Side-chain swaps in an antibody Fv modelled against a DUF433 protein

The target was a bacterial DUF433 domain-containing protein, possibly one domain of it, with the sequence: MSDQQLLERITVDPKVMAGKPVIRGTRLTVEYILNLLAHGATVEYIIAEYDQLTREDVQACILFGCR

The site comprised helices and adjoining loops that presented aromatic, aliphatic and charged side chains. The binder was an antibody Fv whose heavy chain (HC) and light chain (LC) were each numbered sequentially, and it began as: VH: QVQLVQSGAEVKKPGASVKVSCKASGYTSINYFIHWVRQAPGQRLEWMGWIALFYDDTRYSQKFQDRVTITRDTSTTTAYMELSSLRSEDTAVYYCALPYNYYYNYFWGIWGQGTMVTVSS VL: DIVMTQSPDSLAVSLGERATINCKSSQSLLDDDDGKNYLAWYQQKPGQPPNLLIYWADTRESGVPDRFSGSGSGTDFTLTISSLQAEDVAVYYCHQRYRGRSTFGGGTKVEIK

In silico complex, binder last:
């Protein structure tokens, strides 16, 4: 999956979470997902709890944070 | 070591509500999802829902979503489960649980001691 | 929801003999991406919370005696107690955590014959 395809999973809308970047179709901010990862959560743990998320959604958060 | 300590037993009448607390102590600083599970006498365990303790997010099982509310107090590292419109079939032990080693596995190695809720007229 | 079916409902086994408990899921619990089965086994004694024995279908939790073993993959899983001890009298539950919403088996009560 290309970087552009991954980044399309992230949306910024002033009406959603005060314009913070979120995973498309959710209210889960990129900041929250990166904070989970930074404190030791695995991708697998995150998607086990958030069953609407895919591995690619979490990867998109990581890529977004790098840019 | 992380420990979960729950509030004491409750006796309620049909139609009332009950609110059970679950205090996490020890090393609990990271991103825990506290799960609530109940077990009626002689019956299987039933998952009720979870709260992400340090993020304002919850998930509920479809069976309980209309009657259960899970909340938290981050200053005391405590989760609460409130079940409303109680019926006799809600008589059960209510547990909170979380992964013992959530970095490595996702199964619940840490359980509260249980809270017996008895619903009788 | 993924339905978990345990068999038998109860089992009487002589001390030192093997106990075998089966669990079947209504869908595969095997995640193709990580190769793991999202199934655990718990032991529960009267008046106590469940105690985690086995996770990822076949991995013993720390402190669990070697006589407990898990096997199976996909939809069919087995808990085996190779030599039943008096302290193993309990109810055993399988538990799935495949993609979020947990369900449990109905339990298998193990008694000494």
């Amino acid at each position: 999956m290309s970087d552009q395809q991954l980044l399309e999973r992230i949306t910024v809308d002033p009406k959603v979470m005060a314009g913070k970047p979120v995973i498309r179709g959710t209210r889960l901010t990129v900041e929250y997902i990166l904070n989970l990862l930074a404190h030791g959560a695995t991708v697998e743990y995150i998607i086990a709890e958030y069953d609407q998320l895919t591995r690619e959604d979490v990867q998109a958060c990581i890529l977004f944070g790098c840019r | 070591q992380v420990q979960l300590v729950q509030s004491g037993a409750e006796v309620k009448k049909p139609g009332a509500s009950v609110k059970v607390s679950c205090k996490a102590s020890g090393y609990t600083s990271i991103n825990y999802f506290i799960h609530w599970v109940r077990q009626a006498p002689g019956q299987r365990l039933e998952w009720m829902g979870w709260i992400a303790l340090f993020y304002d997010d919850t998930r509920y099982s479809q069976k309980f979503q209309d009657r259960v509310t899970i909340t938290r107090d981050t200053s005391t590292t405590t989760a609460y489960m409130e079940l409303s419109s109680l019926r006799s079939e809600d008589t059960a032990v209510y547990y909170c649980a979380l992964p013992y080693n959530y970095y490595y596995n996702y199964f619940w190695g840490i359980w509260g001691q249980g809270t017996m809720v008895t619903v009788s007229s | 929801d993924i339905v978990m079916t345990q068999s038998p409902d109860s089992l009487a086994v002589s001390l030192g003999e093997r106990a075998t408990i089966n669990c079947k899921s209504s869908q595969s619990l095997l995640d193709d991406d990580d190769g793991k089965n999202y199934l655990a086994w718990y032991q529960q004694k009267p008046g106590q919370p469940p105690n985690l024995l086995i996770y990822w279908a076949d991995t013993r939790e720390s402190g669990v005696p070697d006589r407990f073993s898990g096997s199976g993959s996909g939809t069919d899983f087995t808990l085996t107690i190779s030599s039943l001890q008096a302290e193993d009298v309990a109810v055993y539950y399988c538990h799935q955590r495949y993609r979020g919403r947990s369900t449990f088996g109905g339990g298998t009560k193990v008694e000494i014959k």

In the starting model, HC I30, N31 and Y55 lay against the target region around Y32, L36 and H39. HC F33 and W50 covered target E49 and Y50, while LC D31 and D33 paired with target R55. Every structure and outcome was a computational prediction, with nothing measured in a laboratory. Each mutant was built on the running best and compared with it.

When HC T28I was tried, predicted binding to the target rose. Neither threonine nor isoleucine held a steady target contact at this CDR-H1 position, but nearby HC I30 gained packing on target Y32, and HC N31 gained a hydrogen bond to the backbone of target L36 and contact with A41. The swap may therefore have acted indirectly, by changing how the loop sat. It was carried forward.

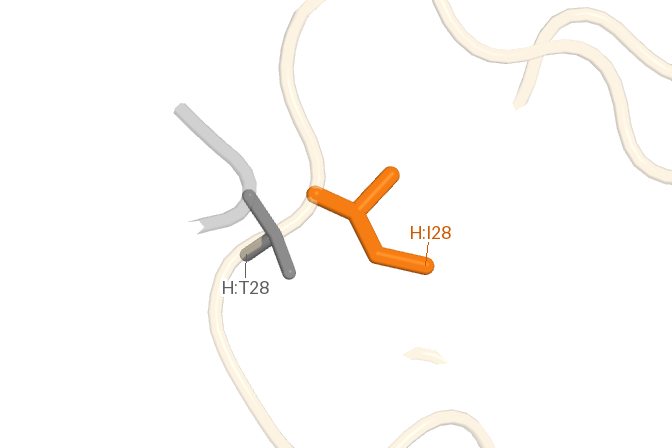
HC T28I, with no target residue near enough to draw; close-ups show old side chains in gray, new ones in orange and target residues in blue. The close-ups each come from a single predicted structure, whose polar contacts are dashed; the text follows the consensus of the predictions, so the two can differ.

Next to the running best, the HC S29I + LC R99K mutant was predicted to bind worse. HC position 29 only grazed target H39 with either side chain. In CDR-L3, the arginine had rested on target I47, despite the like charge of target R55 nearby, whereas lysine merely brushed A48 and D51. HC I30 and N31 also lost packing, and neither swap could be blamed separately.

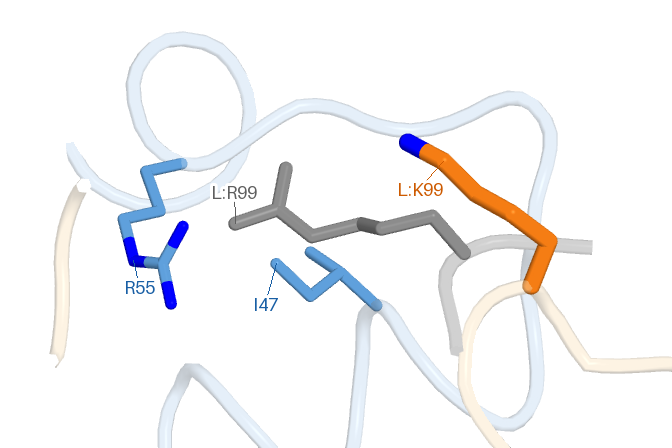
LC R99K beside target I47 and R55.

Introducing HC Y55W brought a decline in modelled binding. This CDR-H2 tyrosine had hydrogen-bonded to the backbone of target R27 and T29 while leaning on Y32. Tryptophan lay against target Y32 and N35 but made neither bond, and HC I30 lost much of its packing. A larger ring was apparently a poor exchange for a hydroxyl that could reach the target backbone.

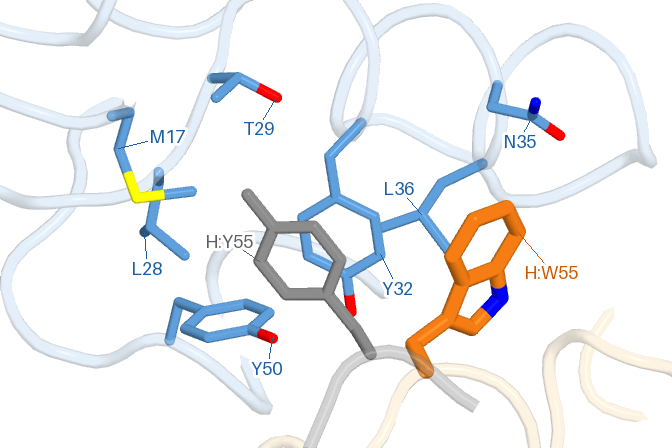
HC Y55W among target residues including L28, T29, Y32 and N35.

Under HC D57G + HC Y106L, computed binding was worse. Glycine removed the hydrogen bond from CDR-H2 to target Y50. In CDR-H3, leucine gave up the tyrosine's hydrogen bond to target T42 and its contact with E44, keeping Y45 and adding A48. A new salt bridge between HC R59 and target D51 did not offset the loss, which could have come from either swap.

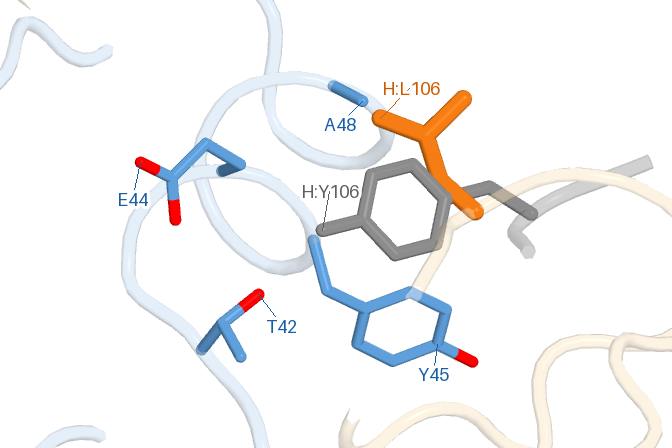
HC Y106L with target T42, E44, Y45 and A48.

As a variant of the running best, LC D34A was predicted to be about as effective a binder. The CDR-L1 aspartate had sat against target E44, placing two negative charges together, while alanine only brushed target R55. Relieving that apparent repulsion brought no clear benefit by itself, and the swap was not retained here.

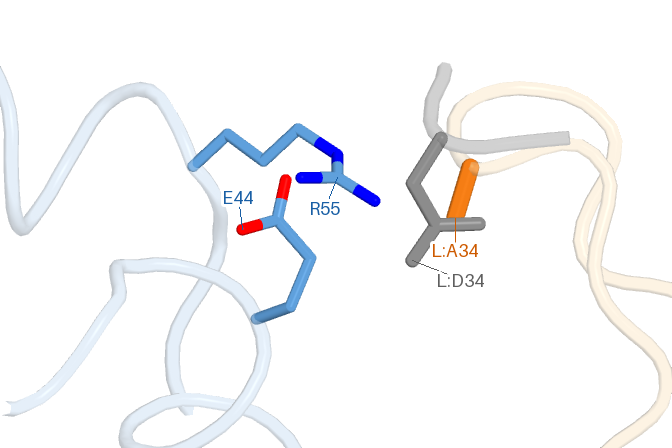
LC D34A near target E44 and R55.

Against the running best, HC Y55W + LC R101N lost on predicted binding. Tryptophan again kept contact with target Y32 but forfeited the backbone bonds to R27 and T29, and HC I30 again lost packing. LC position 101, in CDR-L3, scarcely reached target D51 before or after. Since HC Y55W had been unfavorable alone, it was the likelier cause.

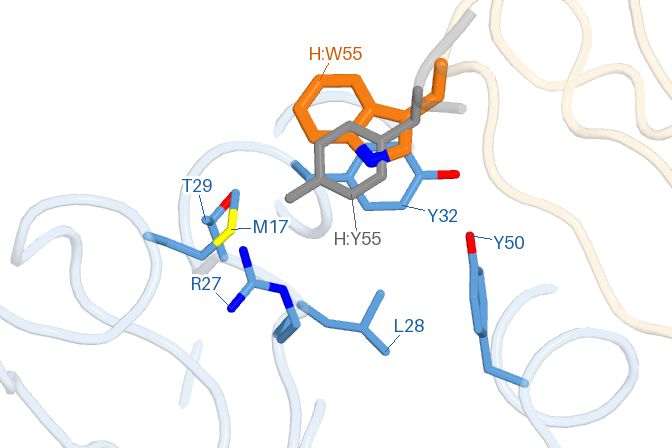
HC Y55W with target residues including R27, L28, T29 and Y32.

With HC I30V + HC A52L, binding dropped sharply according to the model. HC I30 had nestled among target Y32, N35, L36 and H39, while HC A52, in CDR-H2, lay just within reach of target Y32 and Y50. The mutant could not be placed reliably on the target, so its contacts were unknown. Valine may have underfilled one space, or leucine overfilled the other.

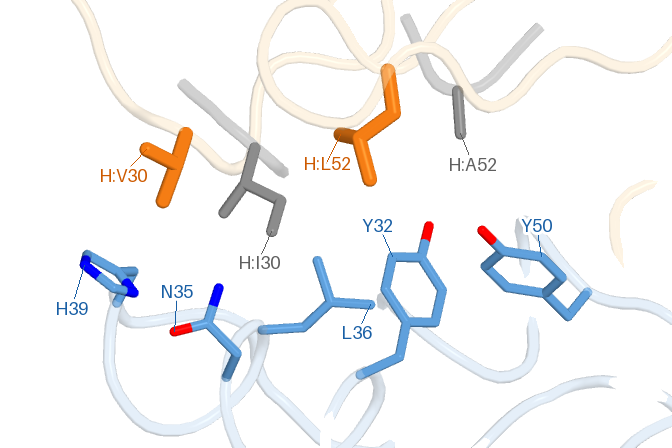
HC I30V + HC A52L with target Y32, N35, L36, H39 and Y50.

Compared with the running best, HC F33Y + HC Y55R + LC D34L was expected to bind far worse. The swaps altered the CDR-H1 ring lying on target E49 and Y50, the tyrosine bonded to the backbone of target R27 and T29, and the aspartate beside target E44. No trustworthy bound arrangement emerged. Disturbing two aromatic contacts at once was a plausible, though unproven, explanation.

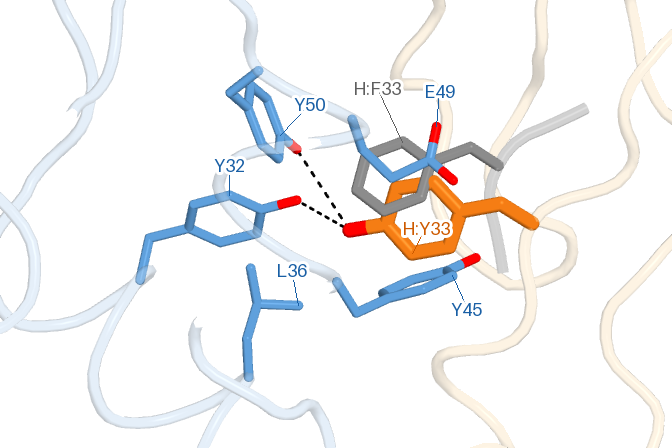
HC F33Y with target Y32, L36, Y45, E49 and Y50.

Introducing HC F33P + HC Y106H + LC G100F produced a large decline in predicted binding. Proline removed the ring that had covered target E49 and Y50, histidine replaced the tyrosine at target T42, E44 and Y45, and phenylalanine added bulk where a CDR-L3 glycine had skimmed target D51. The complex was too uncertain to interpret, although both adding proline and removing glycine can restrict a loop's shape.

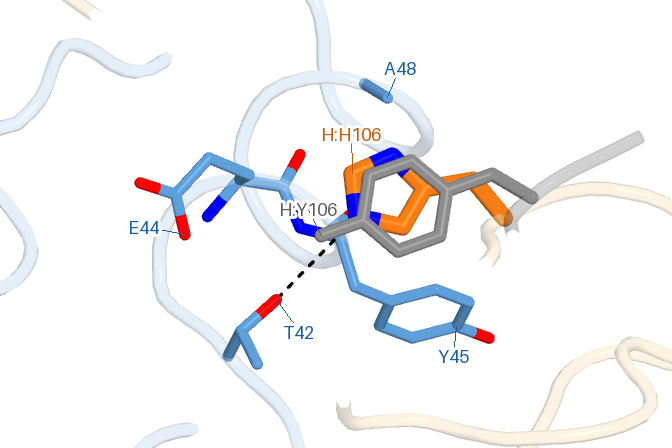
HC Y106H beside target T42, E44, Y45 and A48.

Under HC F33H + HC W50Y, modelled binding was much worse. Both original rings had pressed on target E49 and Y50, and HC W50, in CDR-H2, had also hydrogen-bonded to the backbone of that glutamate. Smaller, more polar rings may have covered this shared patch poorly, but the model gave no dependable placement with which to check the idea.

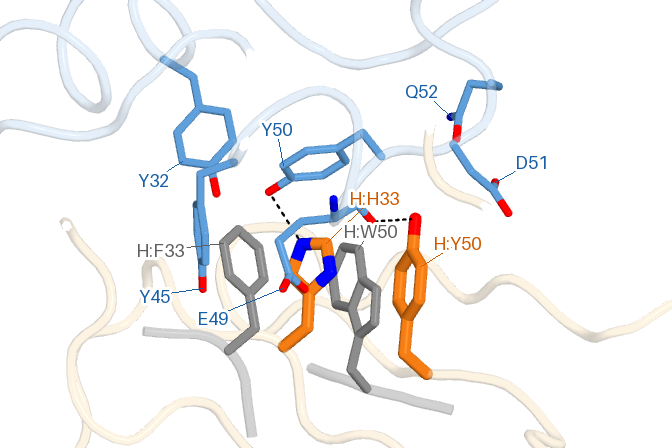
HC F33H + HC W50Y with target residues including Y45, E49 and Y50.

The HC F33M + LC R101H mutant was a weaker predicted binder than the running best. Methionine still touched target E49 and Y50, and histidine, like the arginine before it, hardly met target D51. The contacts thus did not explain the result. A flexible chain may have fitted less well than a flat ring, although the light-chain swap could also have contributed.

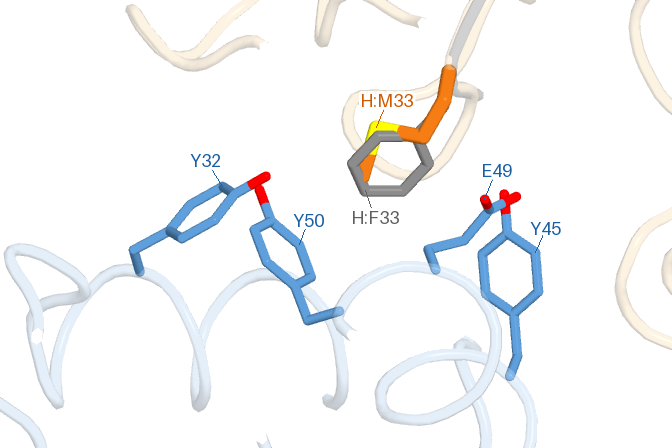
HC F33M with target Y32, Y45, E49 and Y50.

Against the running best, HC Y106V + LC D34A won on computed binding. Valine exchanged the tyrosine's contacts with target T42 and E44 for compact hydrophobic packing on Y45 and A48, and alanine rested on target E44 without a like charge. HC Y55 lost its backbone bond to target T29. Because LC D34A alone had been neutral, the gain probably came from valine or from the pairing. Leucine had reached the same target residues in a losing mutant, so that loss may have reflected its shape or the accompanying HC D57G. Both new swaps were carried forward.

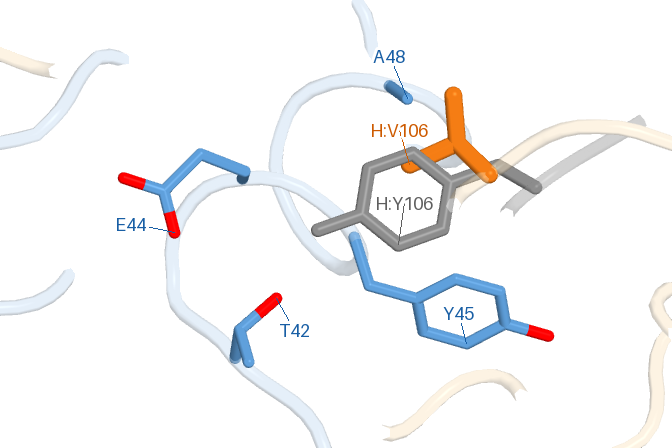
HC Y106V with target T42, E44, Y45 and A48.

When HC F33Y + LC R99Y was tried, predicted binding fell steeply. HC Y33 kept the phenylalanine's packing on target Y45, E49 and Y50 and added hydrogen bonds to Y32 and Y50. LC Y99 settled on target I47, whereas arginine had only grazed D51. These added contacts did not account for the fall. Burying a hydroxyl can cost more than its bonds repay, but neither swap was tested alone.

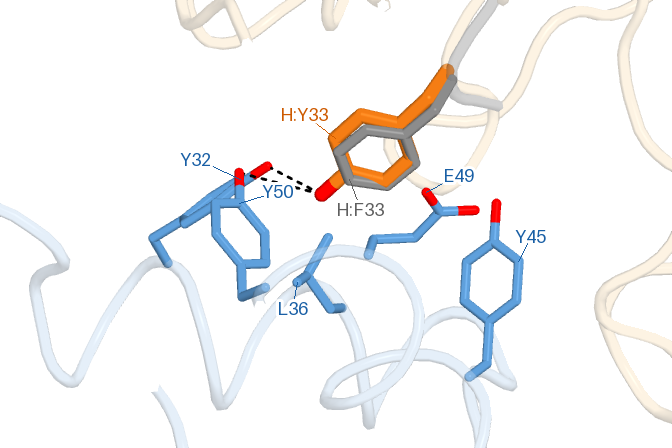
HC F33Y among target Y32, L36, Y45, E49 and Y50.

Next to the running best, the HC W50R + HC Y103S + LC W56Y mutant bound better in the model. Arginine kept the hydrogen bond to the backbone of target E49 and replaced aromatic packing with a salt bridge to its carboxylate. In CDR-H3, serine hydrogen-bonded to the backbone of target G40, where tyrosine had simply packed. The CDR-L2 swap gave up contact with target E44. Elsewhere, HC Y55 regained its bond to target T29 and touched L28, while HC D57 lost its bond to target Y50. Charge pairing offered a reasonable explanation, though credit belonged to the three swaps together, and all were kept.

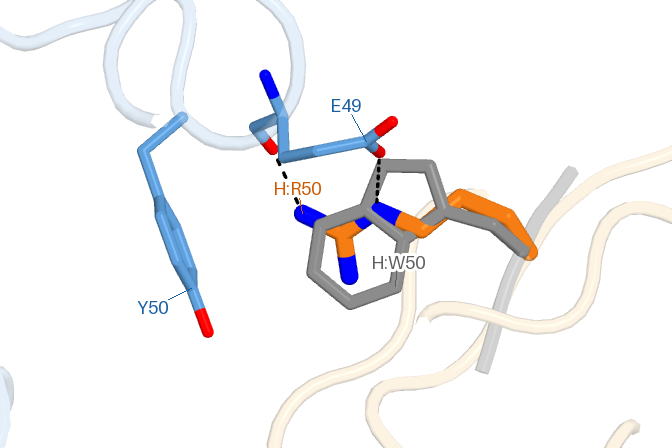
HC W50R beside target E49 and Y50.

Introducing LC D31N led to a decline in expected binding. The CDR-L1 aspartate had formed a salt bridge with target R55, whereas asparagine made no lasting contact, and the bridge from LC D33 to the same arginine also disappeared. Since aspartate and asparagine are similar in size, this single swap pointed to the negative charge as the useful feature.

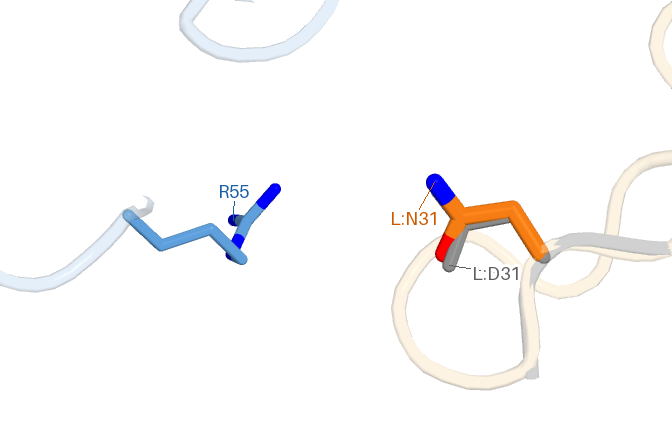
LC D31N near target R55.

Under HC R50Y + HC Y102L + LC R99N, predicted binding was far worse. HC Y50 retained the backbone bond to target E49 but could not form the salt bridge. In CDR-H3, leucine still met target A41 and Y45 but lost G40 and the hydrogen bond to the H39 backbone. LC position 99 remained at the fringe of target D51, and HC I30 lost much of its packing. Either missing polar interaction might have mattered, despite new bonds from HC N31 to target N35 and H39.

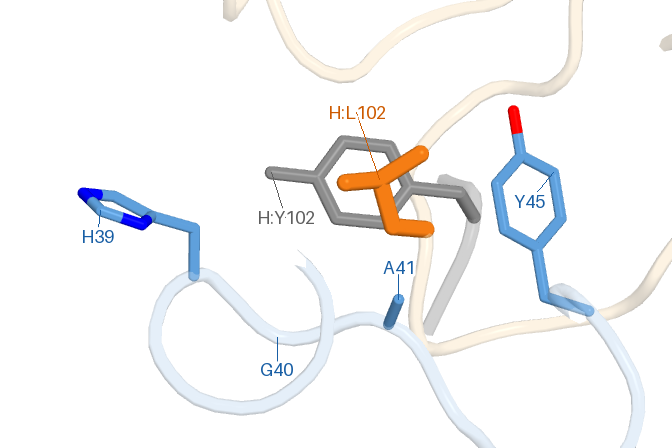
HC Y102L with target H39, G40, A41 and Y45.

The best design overall carried HC T28I + HC W50R + HC Y103S + HC Y106V + LC D34A + LC W56Y. It was predicted to bind far better than the start, with a confidently modelled interface, and its sequence was: VH: QVQLVQSGAEVKKPGASVKVSCKASGYISINYFIHWVRQAPGQRLEWMGRIALFYDDTRYSQKFQDRVTITRDTSTTTAYMELSSLRSEDTAVYYCALPYNYSYNVFWGIWGQGTMVTVSS VL: DIVMTQSPDSLAVSLGERATINCKSSQSLLDDDAGKNYLAWYQQKPGQPPNLLIYYADTRESGVPDRFSGSGSGTDFTLTISSLQAEDVAVYYCHQRYRGRSTFGGGTKVEIK

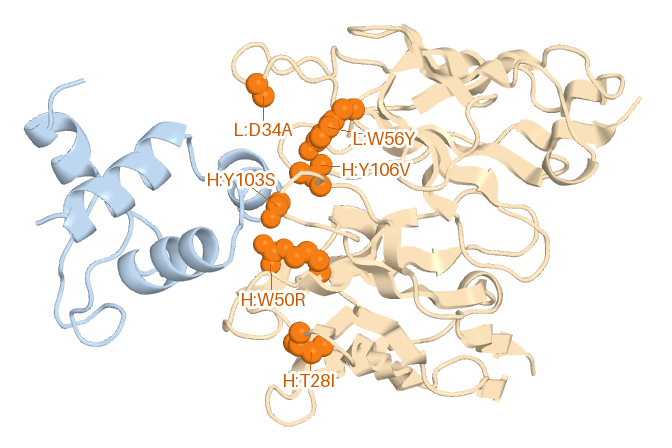
The final complex, with the target in pale blue, the binder in pale orange and side chains that differ from the start as orange spheres.

Taken together, the predictions favored hydrophobic packing supported by matched charges and bonds to the target backbone. The packing came from isoleucine at HC 30 against target Y32, N35, L36 and H39, phenylalanine at HC 33 against target Y45, E49 and Y50, and a compact valine at HC 106 against target Y45 and A48. Target E49 was met by arginines at HC 50 and LC 97 and a hydrogen bond from HC H35, while target R55 was met by aspartates at LC 31 and 33. Tyrosines at HC 55 and 102, asparagine at HC 31 and serine at HC 103 engaged the target backbone, and isoleucine at HC 28 appeared to help indirectly.

The predictions argued most directly against tryptophan at HC 55 and against neutralizing LC D31. Every mutant that replaced HC F33 or put tyrosine at HC 50 also fared worse, as did the one that shortened HC I30 while enlarging HC A52, although that evidence came only from combined swaps. Larger side chains and additional hydrogen bonds were not in themselves a route to better predicted binding.